Substitutions in a minibinder against a bacterial YdhG-like protein

The target was a bacterial YdhG-like domain-containing protein.

Target sequence: MSAPPRAVAAYYKALPSPQRETMLAMRERILSVIPDAVECIKYQMPTFVVEGVPLCGIMAHKRHVGYYPYSGRVLAQFPELIEKYGGTKAALHVPVDKPLPKATIAKLIRARRALG

Starting binder: MEEEEEEEFTEEQMEQIIQEAKQDIQNFFRQARQQGRPLSKEEIEEIEDLYEIVKELLSENSEDFDYYYNRFKSYLRRLIRRQ

Predicted complex (target, then binder):
């Protein structure tokens, strides 16, 4: 894994535990699925961009970590994930201390890319 | 420390979220205008998705949700009217 840009690294560094560890684990899993992603801060969160298209973002909140697929049409395809984790059309609500499994992240990213 | 763990956006962060959303939405309108066409259904859905992202971020991280959200809605209405 390459080092993140300075602004992105600062975001993770400022997080409290356990959010920091969970967010870093999700970052690693996201990058393992899209190793060519460019990382940036957008909407105040780490965002993963491929060929100019944001494929997802993650943000630490007080009581959860949000996974943002950058499309309301992604989470609509996975009602079982919303039932399991909770969330809205905009974000899946991940437990603050349990990162999303890589297989789940891969499914979400695949769905996002299919929408174009 | 609890004040460091309280997940509130500063006024500057809230304004940056709103400004980035405005820029993204304006880019959709600019692109459509340059091509001499209205927004596509896909572009409208993307704007609605962005609206939901902004709504969630503001609601989870701001004591002044109504103030910032209403400003964002007002901007969107004015932008659509100018198109």
């Amino acid at each position: 894994m390459s080092a993140p840009p300075r602004a992105v690294a600062a975001y993770y560094k400022a997080l409290p535990s356990p959010q920091r560890e969970t967010m870093l684990a999700m970052r690693e899993r996201i990058l393992s699925v899209i190793p060519d992603a460019v990382e940036c801060i957008k909407y105040q969160m780490p965002t993963f961009v491929v060929e100019g298209v944001p494929l997802c973002g993650i943000m630490a909140h007080k009581r959860h970590v949000g996974y943002y697929p950058y499309s309301g049409r992604v989470l609509a395809q996975f009602p079982e994930l919303i039932e399991k984790y909770g969330g809205t059309k905009a974000a899946l609500h991940v437990p603050v201390d349990k990162p999303l499994p890589k297989a789940t992240i891969a499914k979400l990213i695949r769905a996002r890319r299919a929408l174009g | 420390m609890e004040e460091e763990e309280e997940e509130e956006f500063t006024e500057e962060q809230m304004e940056q979220i709103i400004q980035e959303a405005k820029q993204d939405i304006q880019n959709f309108f600019r692109q459509a205008r340059q091509q001499g066409r209205p927004l596509s259904k896909e572009e409208i859905e993307e704007i609605e998705d962005l609206y939901e992202i902004v709504k969630e971020l503001l609601s989870e991280n701001s004591e002044d949700f109504d103030y910032y959200y209403n400003r964002f809605k007002s901007y969107l209405r004015r932008l659509i009217r100018r198109q």

All structures here were modeled, and the effects on binding are estimates that have not been tested experimentally.

The first step was E56Q, in the binder's second helix. The glutamate hydrogen-bonded to the target's T88 and H93 and lay against A91. The substitution was predicted to be tolerated, with no net gain, and the starting design remained the running best. Glutamine lost the H93 bond but kept the one to T88, suggesting that a neutral side chain of the same shape could serve.

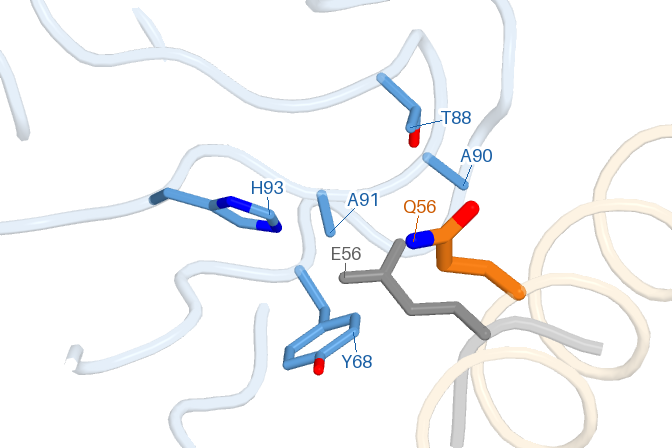
E56Q near target Y68, T88, A90, A91 and H93, with the old side chain gray, the new one orange and target residues blue. These views use one predicted model apiece and draw its polar contacts as dashes; a bond that most other predictions lack is treated as absent in the text.

E52D shortened an acid on the same helix that only grazed the target's A90. It performed about as well in silico and was not kept. Aspartate formed a salt bridge with target K89, but such pairs often add little when exposed to water.

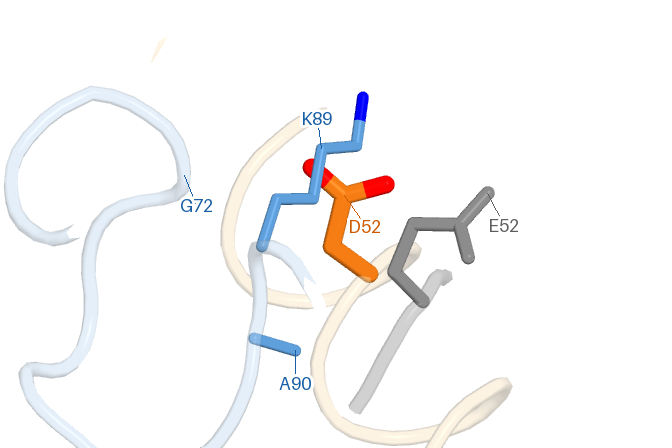
E52D with target G72, K89 and A90.

In the binder's first helix, I17E replaced an isoleucine resting against the target's Y43 and Q44. This was predicted to be severely damaging, and the variant could not be placed reliably on the target. A charge probably could not be accommodated where a hydrophobic side chain had covered the tyrosine.

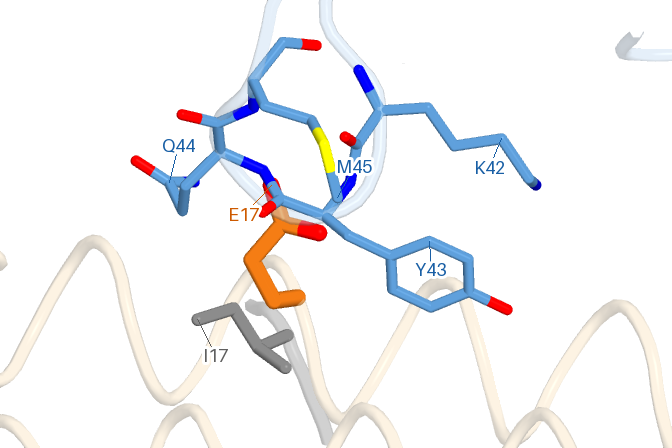
I17E overlaid on the earlier pose, with target K42, Y43, Q44 and M45.

D49V removed a second-helix aspartate that touched target S71 and hydrogen-bonded to the backbone of G72. Affinity was expected to stay much the same, so the running best stood. Valine nestled against the target's S71, G72 and A90, perhaps making up for the lost bond through packing.

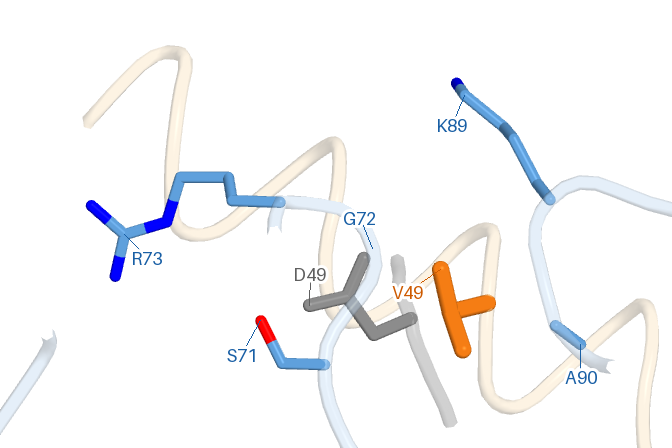
D49V with target S71, G72, R73, K89 and A90.

Next, D24E lengthened a first-helix acid that formed a salt bridge with target K42 and a hydrogen bond with Y43. The variant outperformed the starting design in silico and became the running best. Glutamate kept only the salt bridge, so the contacts did not explain the gain, though its greater helix propensity may have helped.

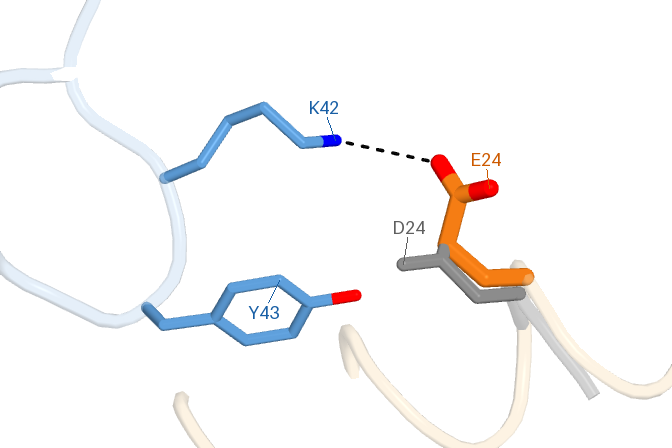
D24E with target K42 and Y43.

E56H revisited the glutamate bonded to the target's T88 and H93, which also touched Y68, A90 and A91. It was expected to reduce affinity sharply, and no dependable binding arrangement emerged. Since glutamine had been tolerated, the ring's shape and shorter reach were likelier causes than the lost charge.

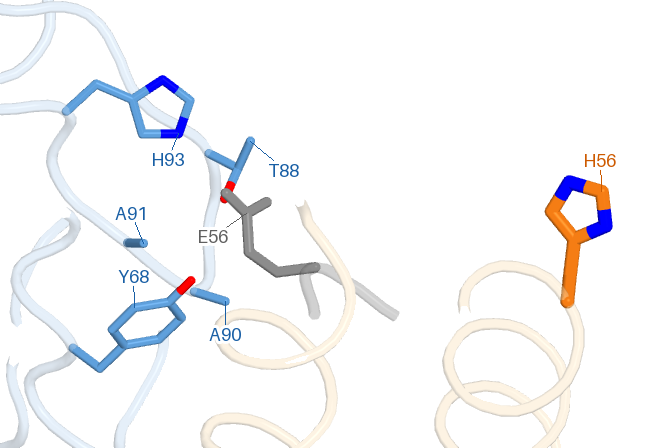
E56H overlaid on the earlier pose, with target Y68, T88, A90, A91 and H93.

L57F enlarged a second-helix leucine seated against target M59 and Y68. It underperformed in silico by a wide margin. Phenylalanine reached the same residues, but binder Q13 lost hold of target Q44, and binder E52 of target K89. The ring may have been too bulky to let the helices settle.

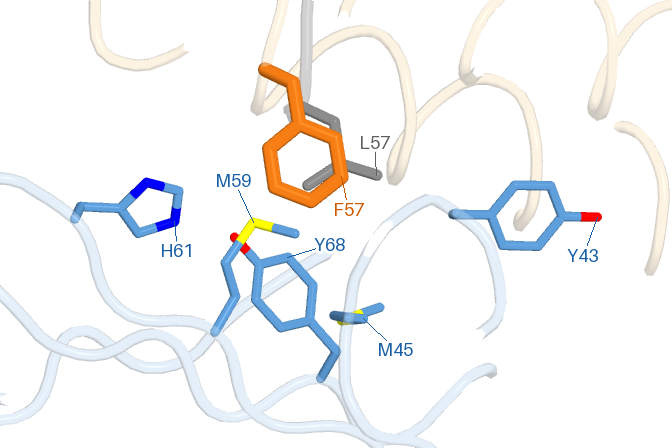
L57F with target Y43, M45, M59, H61 and Y68.

With E24W, tryptophan replaced the glutamate paired with target K42. The prediction was that this would be damaging. The indole lay against the lysine, but that packing apparently could not compensate for the salt bridge.

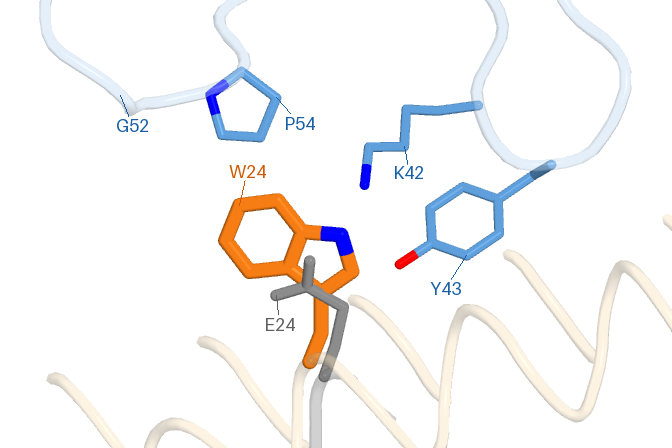
E24W with target K42, Y43, G52 and P54.

D49R reversed the charge of the aspartate that met target S71 and the G72 backbone, and it underperformed the running best in silico. Arginine touched the target's Y70 and S71 and hydrogen-bonded to the Y70 backbone. Given that neutral valine had been tolerated, the trouble may have been its length or a positive charge near target R73.

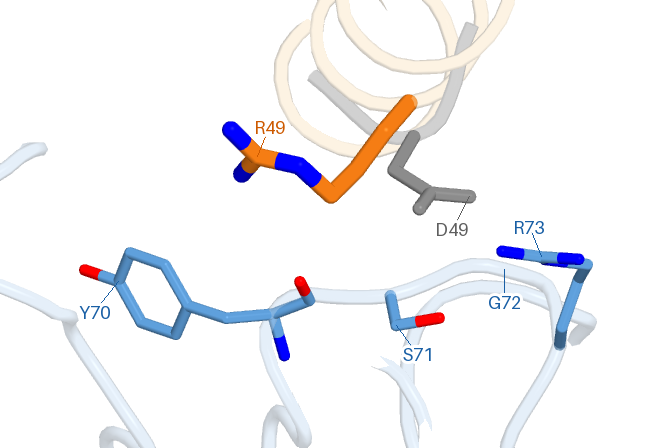
D49R with target Y70, S71, G72 and R73.

T10E changed a first-helix threonine that had no lasting contact with the target. It was predicted to be advantageous and was carried forward alongside E24. The glutamate also stayed clear of the target. Elsewhere, binder E60 gained a hydrogen bond to target H64 while binder Q13 lost one to target Q44, leaving no clear explanation.

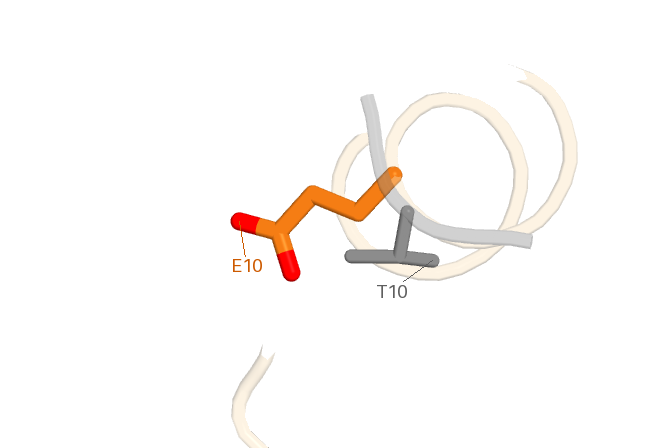
T10E, with no target residue close enough to draw.

The next step was A21L+S59R. In the binder's first helix A21 just brushed target Y43, while S59 in the second had no persistent target contact. Together they were expected to reduce affinity, and the pair was dropped. Leucine still only skimmed Y43 and arginine found no partner, so this step alone could not assign the loss to either.

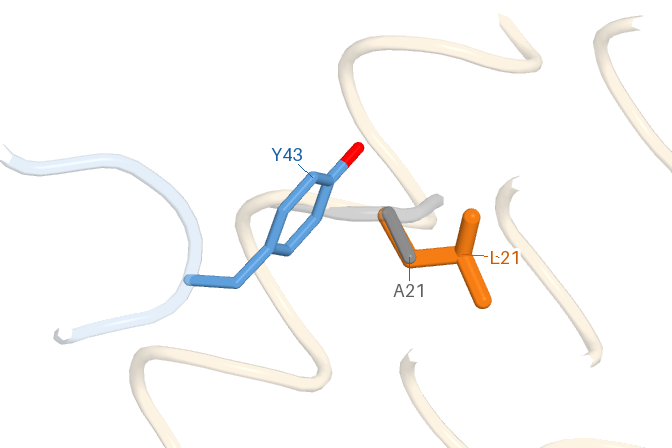
A21L, from A21L+S59R, with target Y43.

L57F was then tried on the running best containing E10, where the leucine lay against target Y68. Again it was predicted to be damaging, though less severely. The ring met the target's Q44 and M59 instead of Y68, and binder Q13 and Q16 lost their packing with Q44. This too suggested that the extra bulk disturbed the neighboring helix.

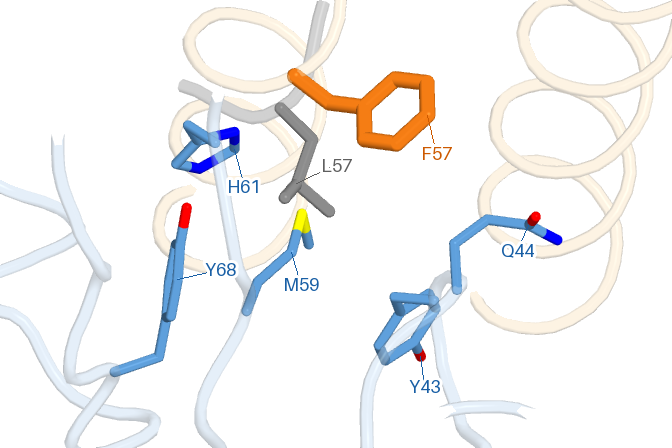
L57F with target Y43, Q44, M59, H61 and Y68.

S59R alone replaced the binder serine that made no regular contact with the target. This variant outperformed the running best in silico and took its place. Arginine did not engage the target either, but binder N61 now touched target M59, and a more helix-favoring residue may have steadied this segment. The result implicated A21L in the earlier pair's loss, possibly through crowding.

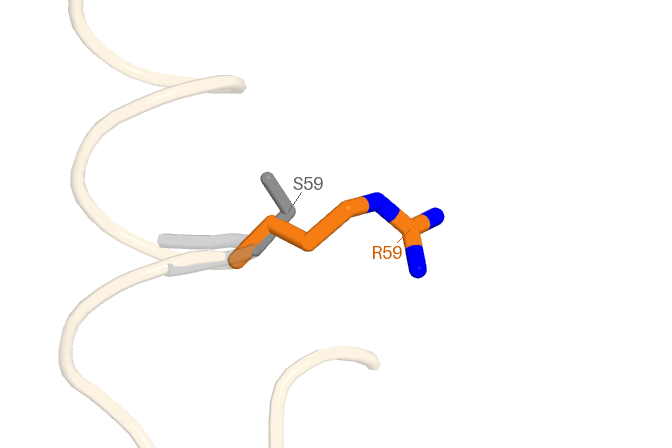
S59R, with no target residue close enough to draw.

E24D+E46R restored the original aspartate and reversed a charge in the second helix. By then binder E24 only grazed target Y43, and binder E46 had no consistent partner on the target. The combination was expected to enhance affinity and became the running best. D24 regained its salt bridge with target K42 and hydrogen bond with Y43, binder E20 also paired with K42, and R46 made only glancing contact with target S71. Neither substitution was tested alone on this background, so the credit could not be divided.

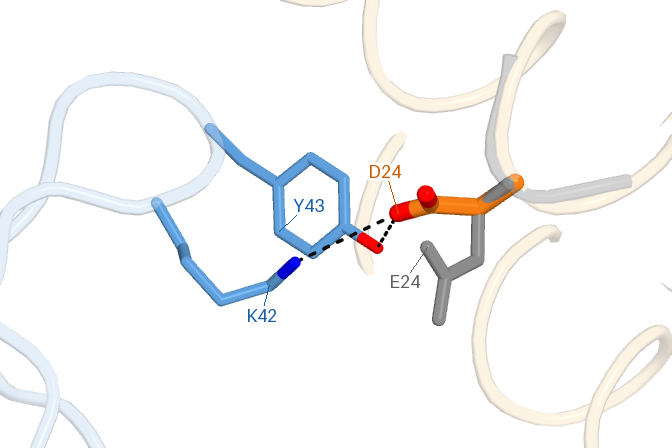
E24D, from E24D+E46R, with target K42 and Y43.

I17G stripped away the side chain lying against target Y43 and Q44. A large drop in affinity was predicted. Glycine scarcely reached either residue, and binder I53 and L57 lost contact with target Y70 and Y68, respectively. Taken with I17E, this suggested a need for hydrophobic bulk, although glycine may also have weakened the helix.

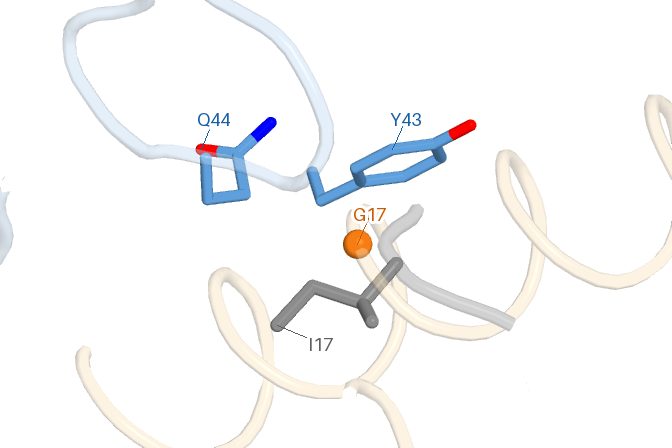
I17G with target Y43 and Q44.

I53A trimmed a second-helix isoleucine that leaned on target Y70. The variant underperformed in silico. Alanine left the tyrosine and merely brushed target A90, while binder E20, E52 and E56 also lost contacts. It was probably too small to fill the space beside the ring.

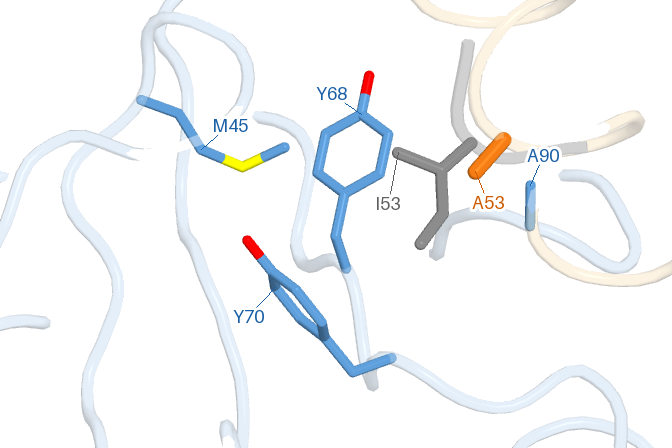
I53A with target M45, Y68, Y70 and A90.

M14L exchanged a first-helix methionine that had no sustained target contact. It was predicted to be damaging and was not kept. Leucine also stayed off the target, and target M59 now touched binder L57 instead of N61, a small rearrangement that did not explain the loss.

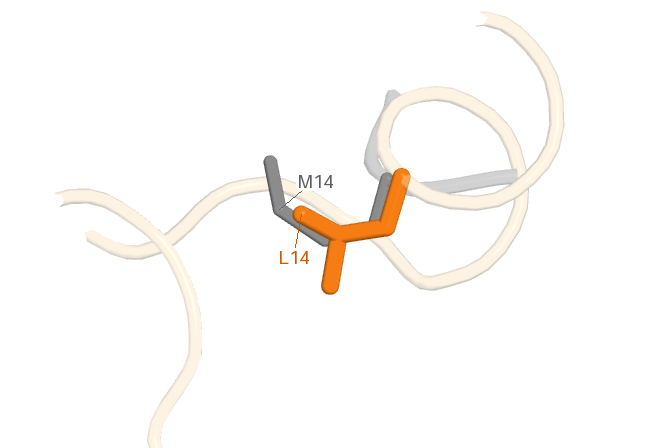
M14L, with no target residue close enough to draw.

The best design overall came from the E24D+E46R step and differed from the start by T10E+E46R+S59R. It far outperformed the starting design in silico, and its interface was modeled with confidence.

Final binder: MEEEEEEEFEEEQMEQIIQEAKQDIQNFFRQARQQGRPLSKEEIERIEDLYEIVKELLRENSEDFDYYYNRFKSYLRRLIRRQ

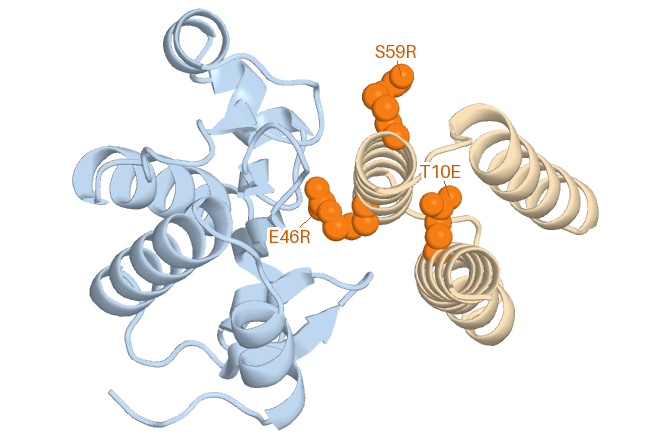
The final complex, with the target pale blue, the binder pale orange and side chains that differ from the start shown as orange spheres.

The predictions favored a binder that covered the target's tyrosines with medium-sized aliphatic side chains: I17 against Y43, I53 against Y70, and L57 against Y43 and Y68. Binder L50 also met Y43 but was never varied. They disfavored a charge or glycine at position 17, alanine at 53 and phenylalanine at 57.

Around that core, the models favored an acid at binder position 24 facing target K42, with the choice of aspartate or glutamate unresolved, and glutamate or glutamine at 56 reaching target T88. Position 49 accepted aspartate or valine. Tryptophan at 24, histidine at 56, arginine at 49, and leucine at 14 and probably 21 were best avoided. The untested polar contacts of binder Q16 with target Q44, binder E20 with target K42 and binder E45 with target R73 completed the rim. The retained substitutions all lay at positions with little or no target contact, so the predictions favored preserving the core and exploring the helix surfaces around it.